The target, a plasmid maintenance system killer protein from Gammaproteobacteria: MSYEFDDSDQRTRFDKSKHVSVSPSSMRKYHDWRRLIVDQNYSPKDAASAVGDSHYEQLKGKKFETYPIYSIRLNQTDRVTFIYPSSNSIKIINIGGHY

The starting antibody Fv: VH: EVQLQESGPGLVKPSETLSLTCTVSGFSVSSYWVSWVRQPPGKGLEWLGVMKSNGRTDYNSVFKSRLTISKDNSKNQVSLKLSSVTAADTAVYYCARGGGPSATLDYWGQGTLVTVSS VL: DIVLTQSPDSLAVSLGERATINCRASESVSLFAIPLLHWFQQKPGQPPKLLIYRASKRASGIPDRFSGSGSRTDFTLTISSLQAEDVAVYYCHQNLNKSYTFGGGTKVEIK

The site joins the target's N-terminal residues M1 to E4, a helical stretch (D32, R35, L36, V38, D39, Q40), the loop residues N41 and Y42, and helical A50 and V51. Target residues have no prefix. Binder residues carry H: or L: for the heavy or light chain and are numbered sequentially along each. Every structure and outcome here is a computed prediction, and none has been measured. Each variant is compared with its parent, the best design so far.

Does L:F32A strengthen or weaken the complex? It is predicted to strengthen it greatly, and this variant becomes the parent. In CDR-L1, the phenylalanine lies against D32, A50 and V51, while alanine still reaches D32 and V51 with only a methyl group. Elsewhere, H:W33 settles against Q40 and N41 and H:R56 gains a salt bridge to E4, though some contacts with M1 and S2 go. The ring may be too bulky to let the binder seat well.

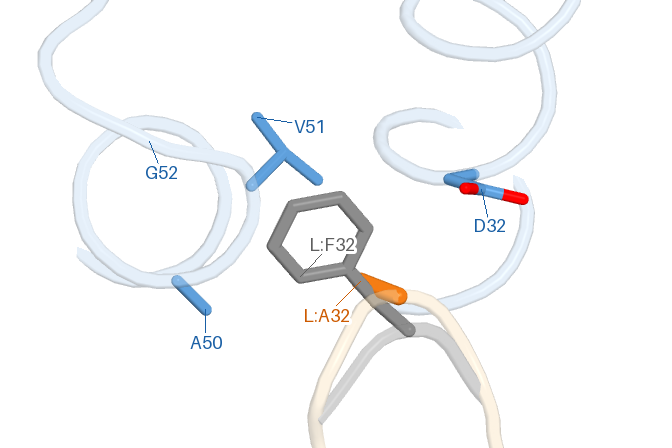
L:F32A beside target D32, A50, V51 and G52, with the old side chain gray, the new one orange and target residues blue. These views use one predicted model apiece and draw its polar contacts as dashes; a bond that most other predictions lack is treated as absent in the text.

Gain, loss or no change from L:A32S/L:L96V? A predicted loss, so the parent stays. Serine only grazes D32, A50 and V51, and the shorter valine in CDR-L3 gives up a faint contact with Q40. H:W33 also loses its packing against Q40 and N41. A hydroxyl may suit the nonpolar V51 less than a methyl does, but either substitution could be responsible.

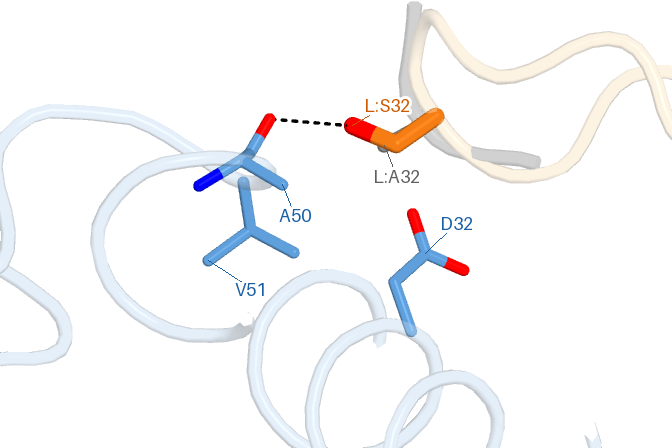
L:A32S beside target D32, A50 and V51.

Suppose you are considering ordering L:A32V/L:L96N/L:N97D: does it bind better or worse than the parent? Neither; predicted binding is about the same, and the parent stays. Valine preserves the packing against D32 and V51, suggesting room for a modest nonpolar group. L:N96 hydrogen-bonds to R35, while L:D97 has no lasting contact. New bonds to R35 and S2 may offset losses that include the salt bridge from H:K52 to D39.

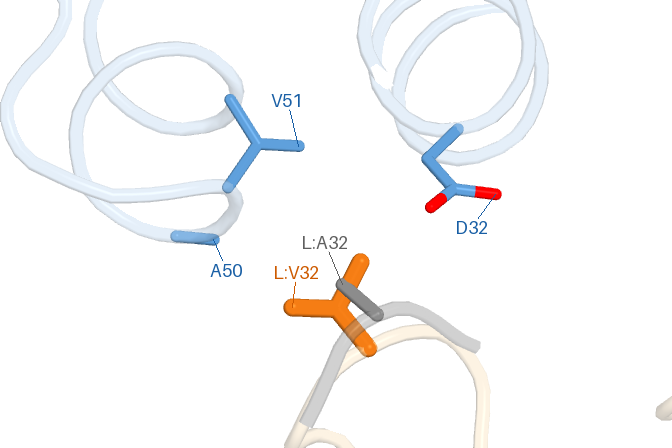
L:A32V beside target D32, A50 and V51.

Does H:W33I/H:S53Y/L:K98R retain, exceed or fall short of the parent's binding? It falls short in the prediction and is dropped. The CDR-H1 tryptophan hydrogen-bonds to S2 and covers D39, Q40 and N41, whereas isoleucine holds none of them. Arginine in CDR-L3 keeps the lysine's charge but loses its salt bridge to D39. The CDR-H2 tyrosine trades serine's bonds to S2 for packing along S2 to E4 and a bond to the Y3 backbone. The binder also shifts on the target. A poorer hold around D39 is a plausible cause, though no substitution is isolated.

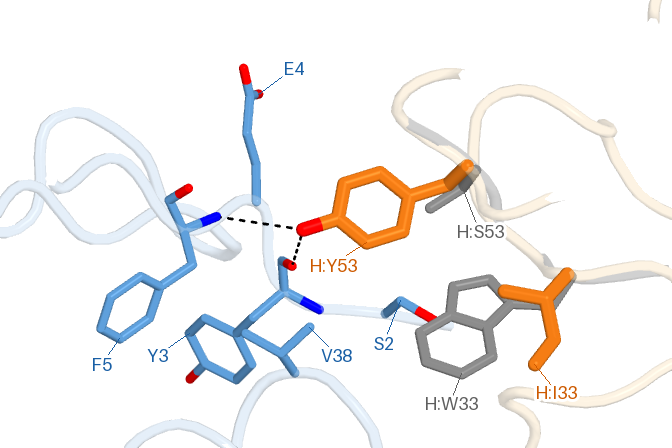
H:S53Y and H:W33I near target S2, Y3, E4, F5 and V38, with the old binder laid onto the new pose.

Is L:A32Y an improvement or a regression? A large regression in predicted binding, so alanine stays. Tyrosine contacts D32, A50 and V51 and even hydrogen-bonds to the V51 backbone. Yet H:W33 comes away from Q40 and N41, and H:R56 from E4. Both aromatic residues fare far worse than alanine here, which suggests that bulk costs more than the added local contacts repay.

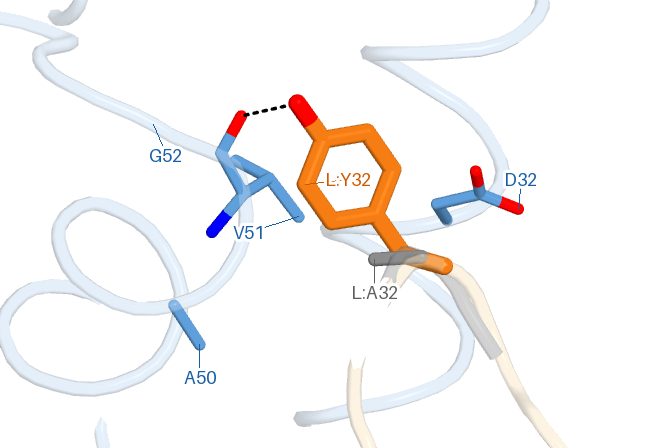
L:A32Y beside target D32, A50, V51 and G52.

Does L:L96I strengthen or weaken the complex? It does neither in the prediction, and leucine stays. Leucine brushes R35 and Q40, and its isomer brushes these and D39. Moving the branch point seems to matter little when neither side chain sits firmly against the target.

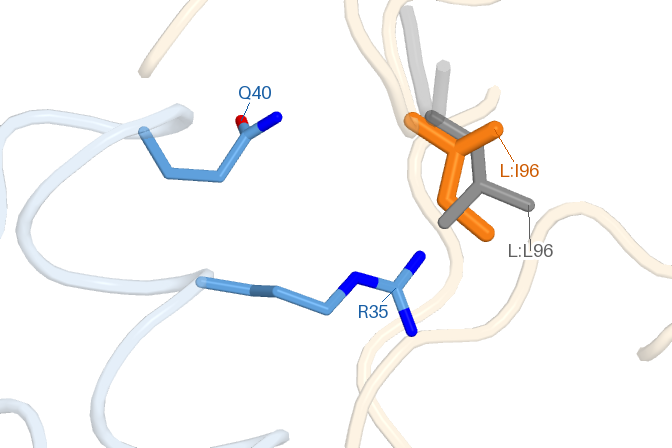
L:L96I beside target R35 and Q40.

Gain, loss or no change from L:I34Q? No change is predicted, and isoleucine stays. At this CDR-L1 position, glutamine keeps the packing against target L36 and Y42, reaches A50 and adds a hydrogen bond to Y42. Meanwhile H:S31 gains contacts and H:W33 loses some. The new bond may only repay the cost of taking an amide out of water.

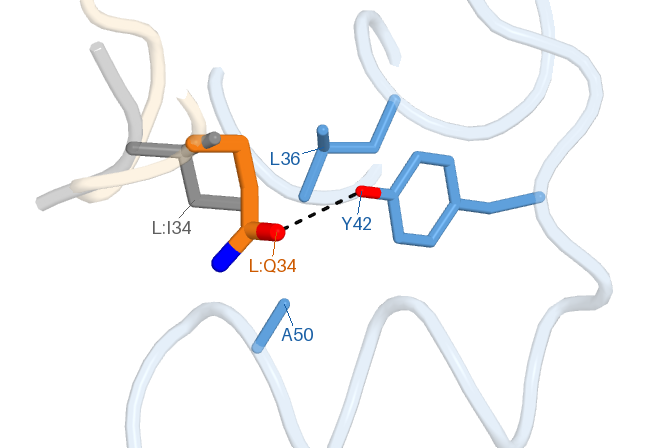
L:I34Q beside target L36, Y42 and A50.

If you order H:G100E/L:L31I/L:Y100V, should you expect better or worse binding? Neither; it is modelled as about the same and is not kept. Isoleucine in CDR-L1 covers target D32, R35 and L36 just as leucine does. The CDR-H3 glutamate only skims M1 and N41, and the CDR-L3 valine gives up a marginal contact with D39. H:S102 gains hydrogen bonds to Q40 and Y42, perhaps balancing the lost salt bridge from H:K52 to D39.

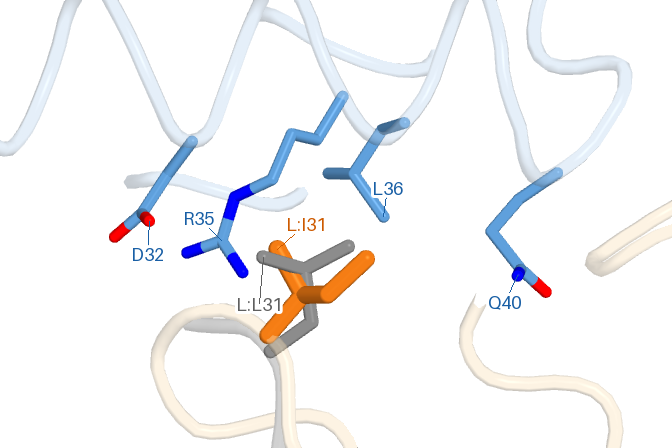
L:L31I beside target D32, R35, L36 and Q40.

Does H:S31I/H:G100S/L:N97Y retain, exceed or fall short of the parent's binding? It is predicted to retain it, and the parent stands. H:I31 remains at the fringe near M1 and N41, H:S100 bonds to the N41 backbone, and L:Y97 turns a glancing contact with R35 into packing and a hydrogen bond. L:R54 no longer rests on Y42. The interface looks richer overall, so the contacts do not explain the tie.

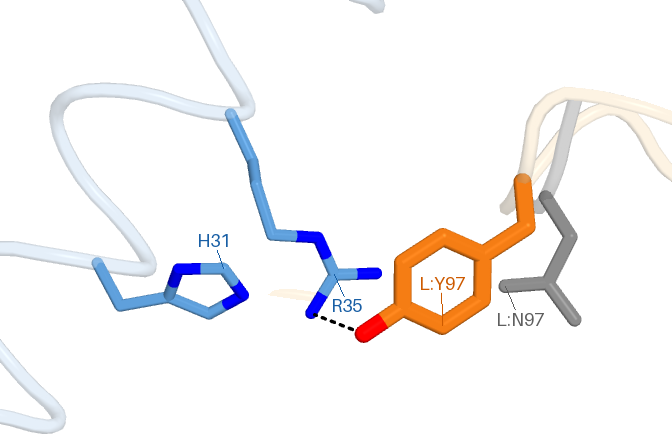
L:N97Y beside target H31 and R35.

Is H:S31Q an improvement or a regression? Neither; its computed binding is on par, and serine stays. In CDR-H1, serine lightly touches M1 and N41, and glutamine lightly touches M1 and S2. The longer polar side chain finds no firm partner and probably remains largely in water.

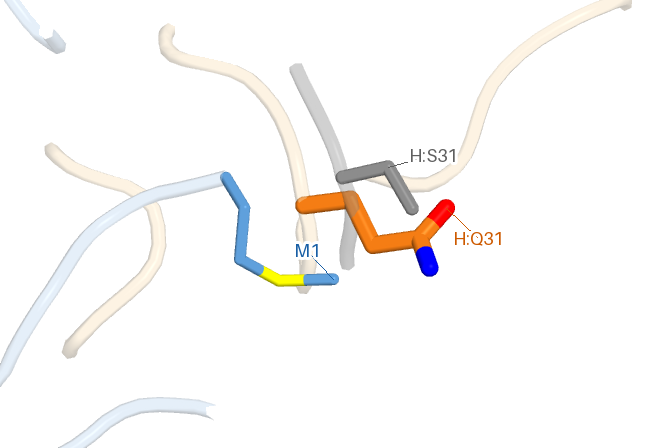
H:S31Q beside target M1.

Does L:L36N/L:Y100R strengthen or weaken the complex? It is expected to do neither and is set aside. Asparagine in CDR-L1 loosens the leucine's packing against Q40, while arginine reaches the D39 backbone with a hydrogen bond that tyrosine lacks. Some packing against target L36 and Y42 also goes. The polar gain may cancel the packing losses.

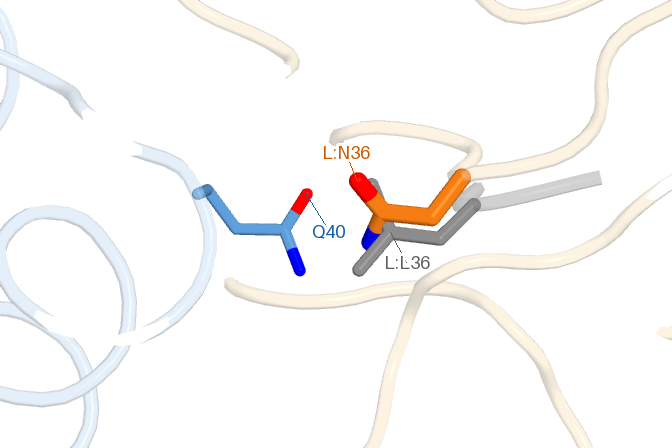
L:L36N beside target Q40.

Gain, loss or no change from H:W33F/L:L96Y? A predicted gain, and this variant becomes the parent. Phenylalanine still rests on D39 but gives up the tryptophan's hydrogen bond to S2 and its reach to Q40 and N41. L:Y96 lies against R35 and bonds to it through its own backbone, where leucine hardly makes contact. H:S31 and H:G100 also pick up bonds to S2 and N41, respectively. Aromatic rings pair well with arginine's flat, charged group, so the tyrosine is a plausible contributor, but the two substitutions are not tested apart.

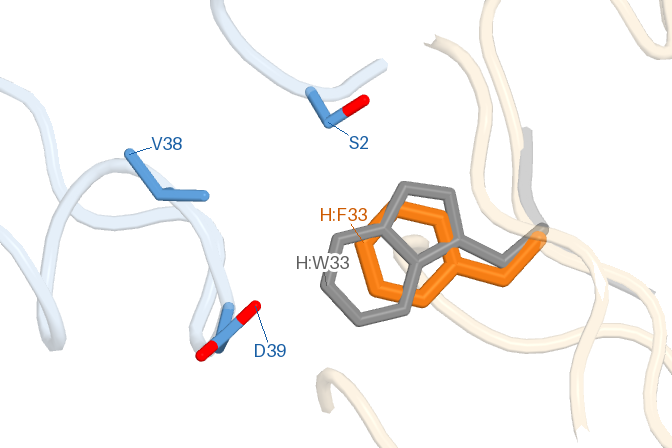
H:W33F near target S2, V38 and D39, with the old binder laid onto the new pose.

Suppose you are weighing an order for H:F33W/H:T104I/L:S99P: does it bind better or worse than the parent? Better; predicted binding improves, and all three substitutions are carried forward. The restored tryptophan, with its larger ring and NH donor, packs against S2, D39 and N41 and hydrogen-bonds to S2 and N41. CDR-H2 gains contacts with S2 and V38 as H:S31 releases S2. Neither H:104 in CDR-H3 nor L:99 in CDR-L3 holds the target before or after. Their substitutions might shape the loops, proline by restricting the backbone, so the credit cannot go to tryptophan alone.

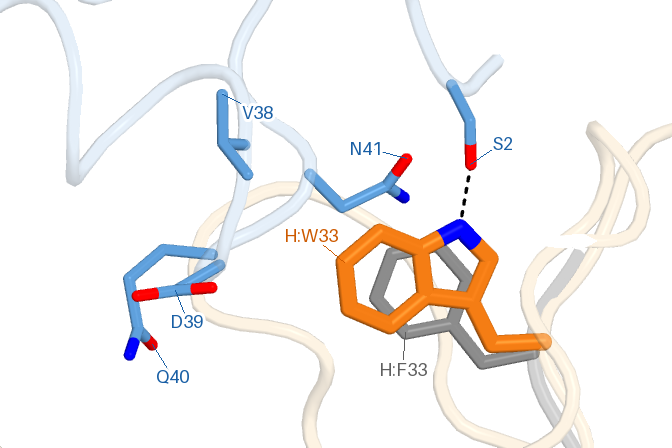
H:F33W near target S2, V38, D39, Q40 and N41, with the old binder laid onto the new pose.

Does L:L36I/L:N95V retain, exceed or fall short of the parent's binding? It is predicted to fall short, and the parent stays. Isoleucine still packs against Q40. Valine in CDR-L3 keeps the backbone hydrogen bond to Q40 but cannot replace the one made by the asparagine side chain. Heavy-chain bonds to N41 and Y42 also disappear. Depriving Q40 of a polar partner is a likely cause, though the isoleucine may contribute.

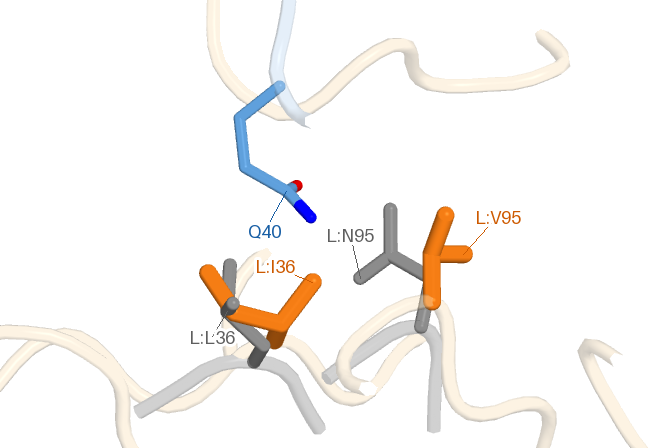
L:N95V and L:L36I beside target Q40.

Is L:L31K an improvement or a regression? A large regression in modelled binding, so leucine stays. Leucine lies across target D32, R35 and L36, whereas lysine merely grazes D32. L:Y96 loses its hold on R35 as well. Although D32 is acidic, this patch appears to reward nonpolar packing, and a positive charge may be unwelcome beside R35.

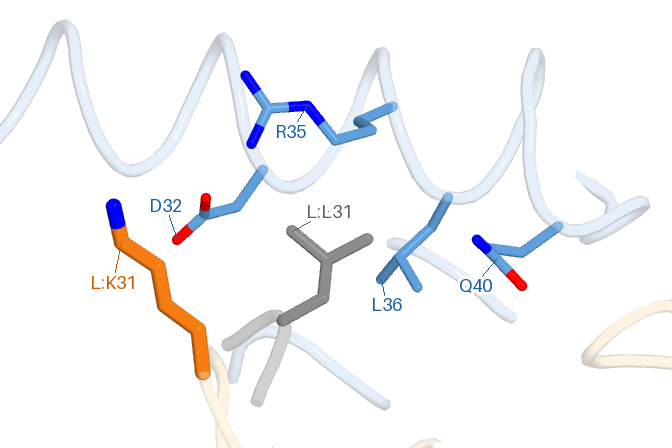
L:L31K beside target D32, R35, L36 and Q40.

Does H:S53T/L:L31Y strengthen or weaken the complex? It is predicted to weaken it and is dropped. Threonine keeps a hydroxyl and reproduces the serine's bonds to S2. Tyrosine covers the leucine's patch and extends to Q40, but L:I34 loses its packing against target L36, L:Y96 its packing against R35, and H:W33 its bond to N41. The ring may crowd its neighbours, although its effect is not separated from the threonine's.

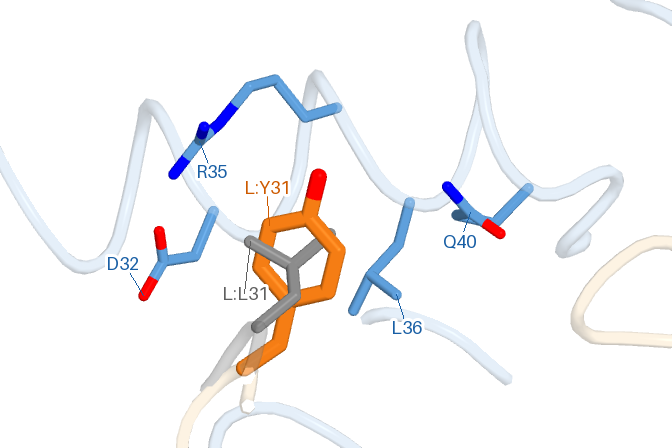
L:L31Y beside target D32, R35, L36 and Q40.

The best design overall carries H:T104I/L:F32A/L:L96Y/L:S99P, has a confidently modelled interface, and is predicted to bind far better than the start: VH: EVQLQESGPGLVKPSETLSLTCTVSGFSVSSYWVSWVRQPPGKGLEWLGVMKSNGRTDYNSVFKSRLTISKDNSKNQVSLKLSSVTAADTAVYYCARGGGPSAILDYWGQGTLVTVSS VL: DIVLTQSPDSLAVSLGERATINCRASESVSLAAIPLLHWFQQKPGQPPKLLIYRASKRASGIPDRFSGSGSRTDFTLTISSLQAEDVAVYYCHQNYNKPYTFGGGTKVEIK

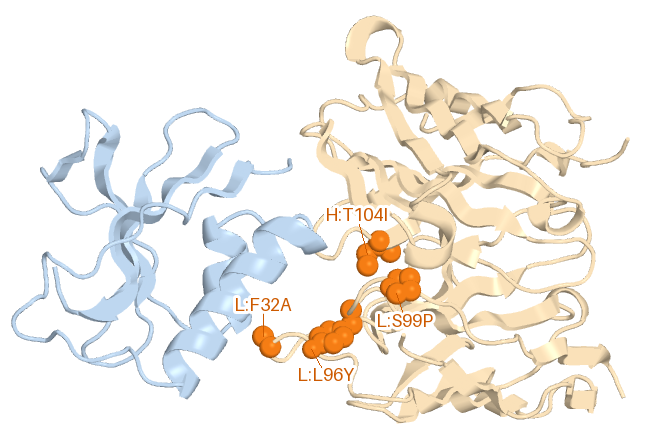
The whole final complex, with the target pale blue, the binder pale orange and the side chains that differ from the start as orange spheres.

Against this target, the predictions most clearly favor a compact, nonpolar CDR-L1. They prefer a small side chain at L:32 against V51 and an aliphatic one at L:31 across target D32, R35 and L36. Nearby, the best design places tyrosine at L:96 against R35 and asparagine at L:95 as a hydrogen-bond partner for Q40, though the evidence for both comes from combined substitutions.

On the heavy chain, they favor an aromatic residue at H:33 over D39, with tryptophan also reaching S2 and N41. In the best design, a small hydroxyl side chain at H:53 bonds to S2, and the CDR-H3 backbone bonds to Q40 and N41. Positive residues meet the target's acids, H:K52 and L:K98 at D39 and H:R56 at E4. H:31 and L:34 tolerate the replacements tried.

The predictions argue most strongly against an aromatic ring at L:32 or lysine at L:31. Less certainly, they disfavor a ring at L:31 and the loss of either the H:33 ring or the L:95 amide. Extra contacts alone do not signal better predicted binding, so a side chain is best judged by how it fits together with its neighbours.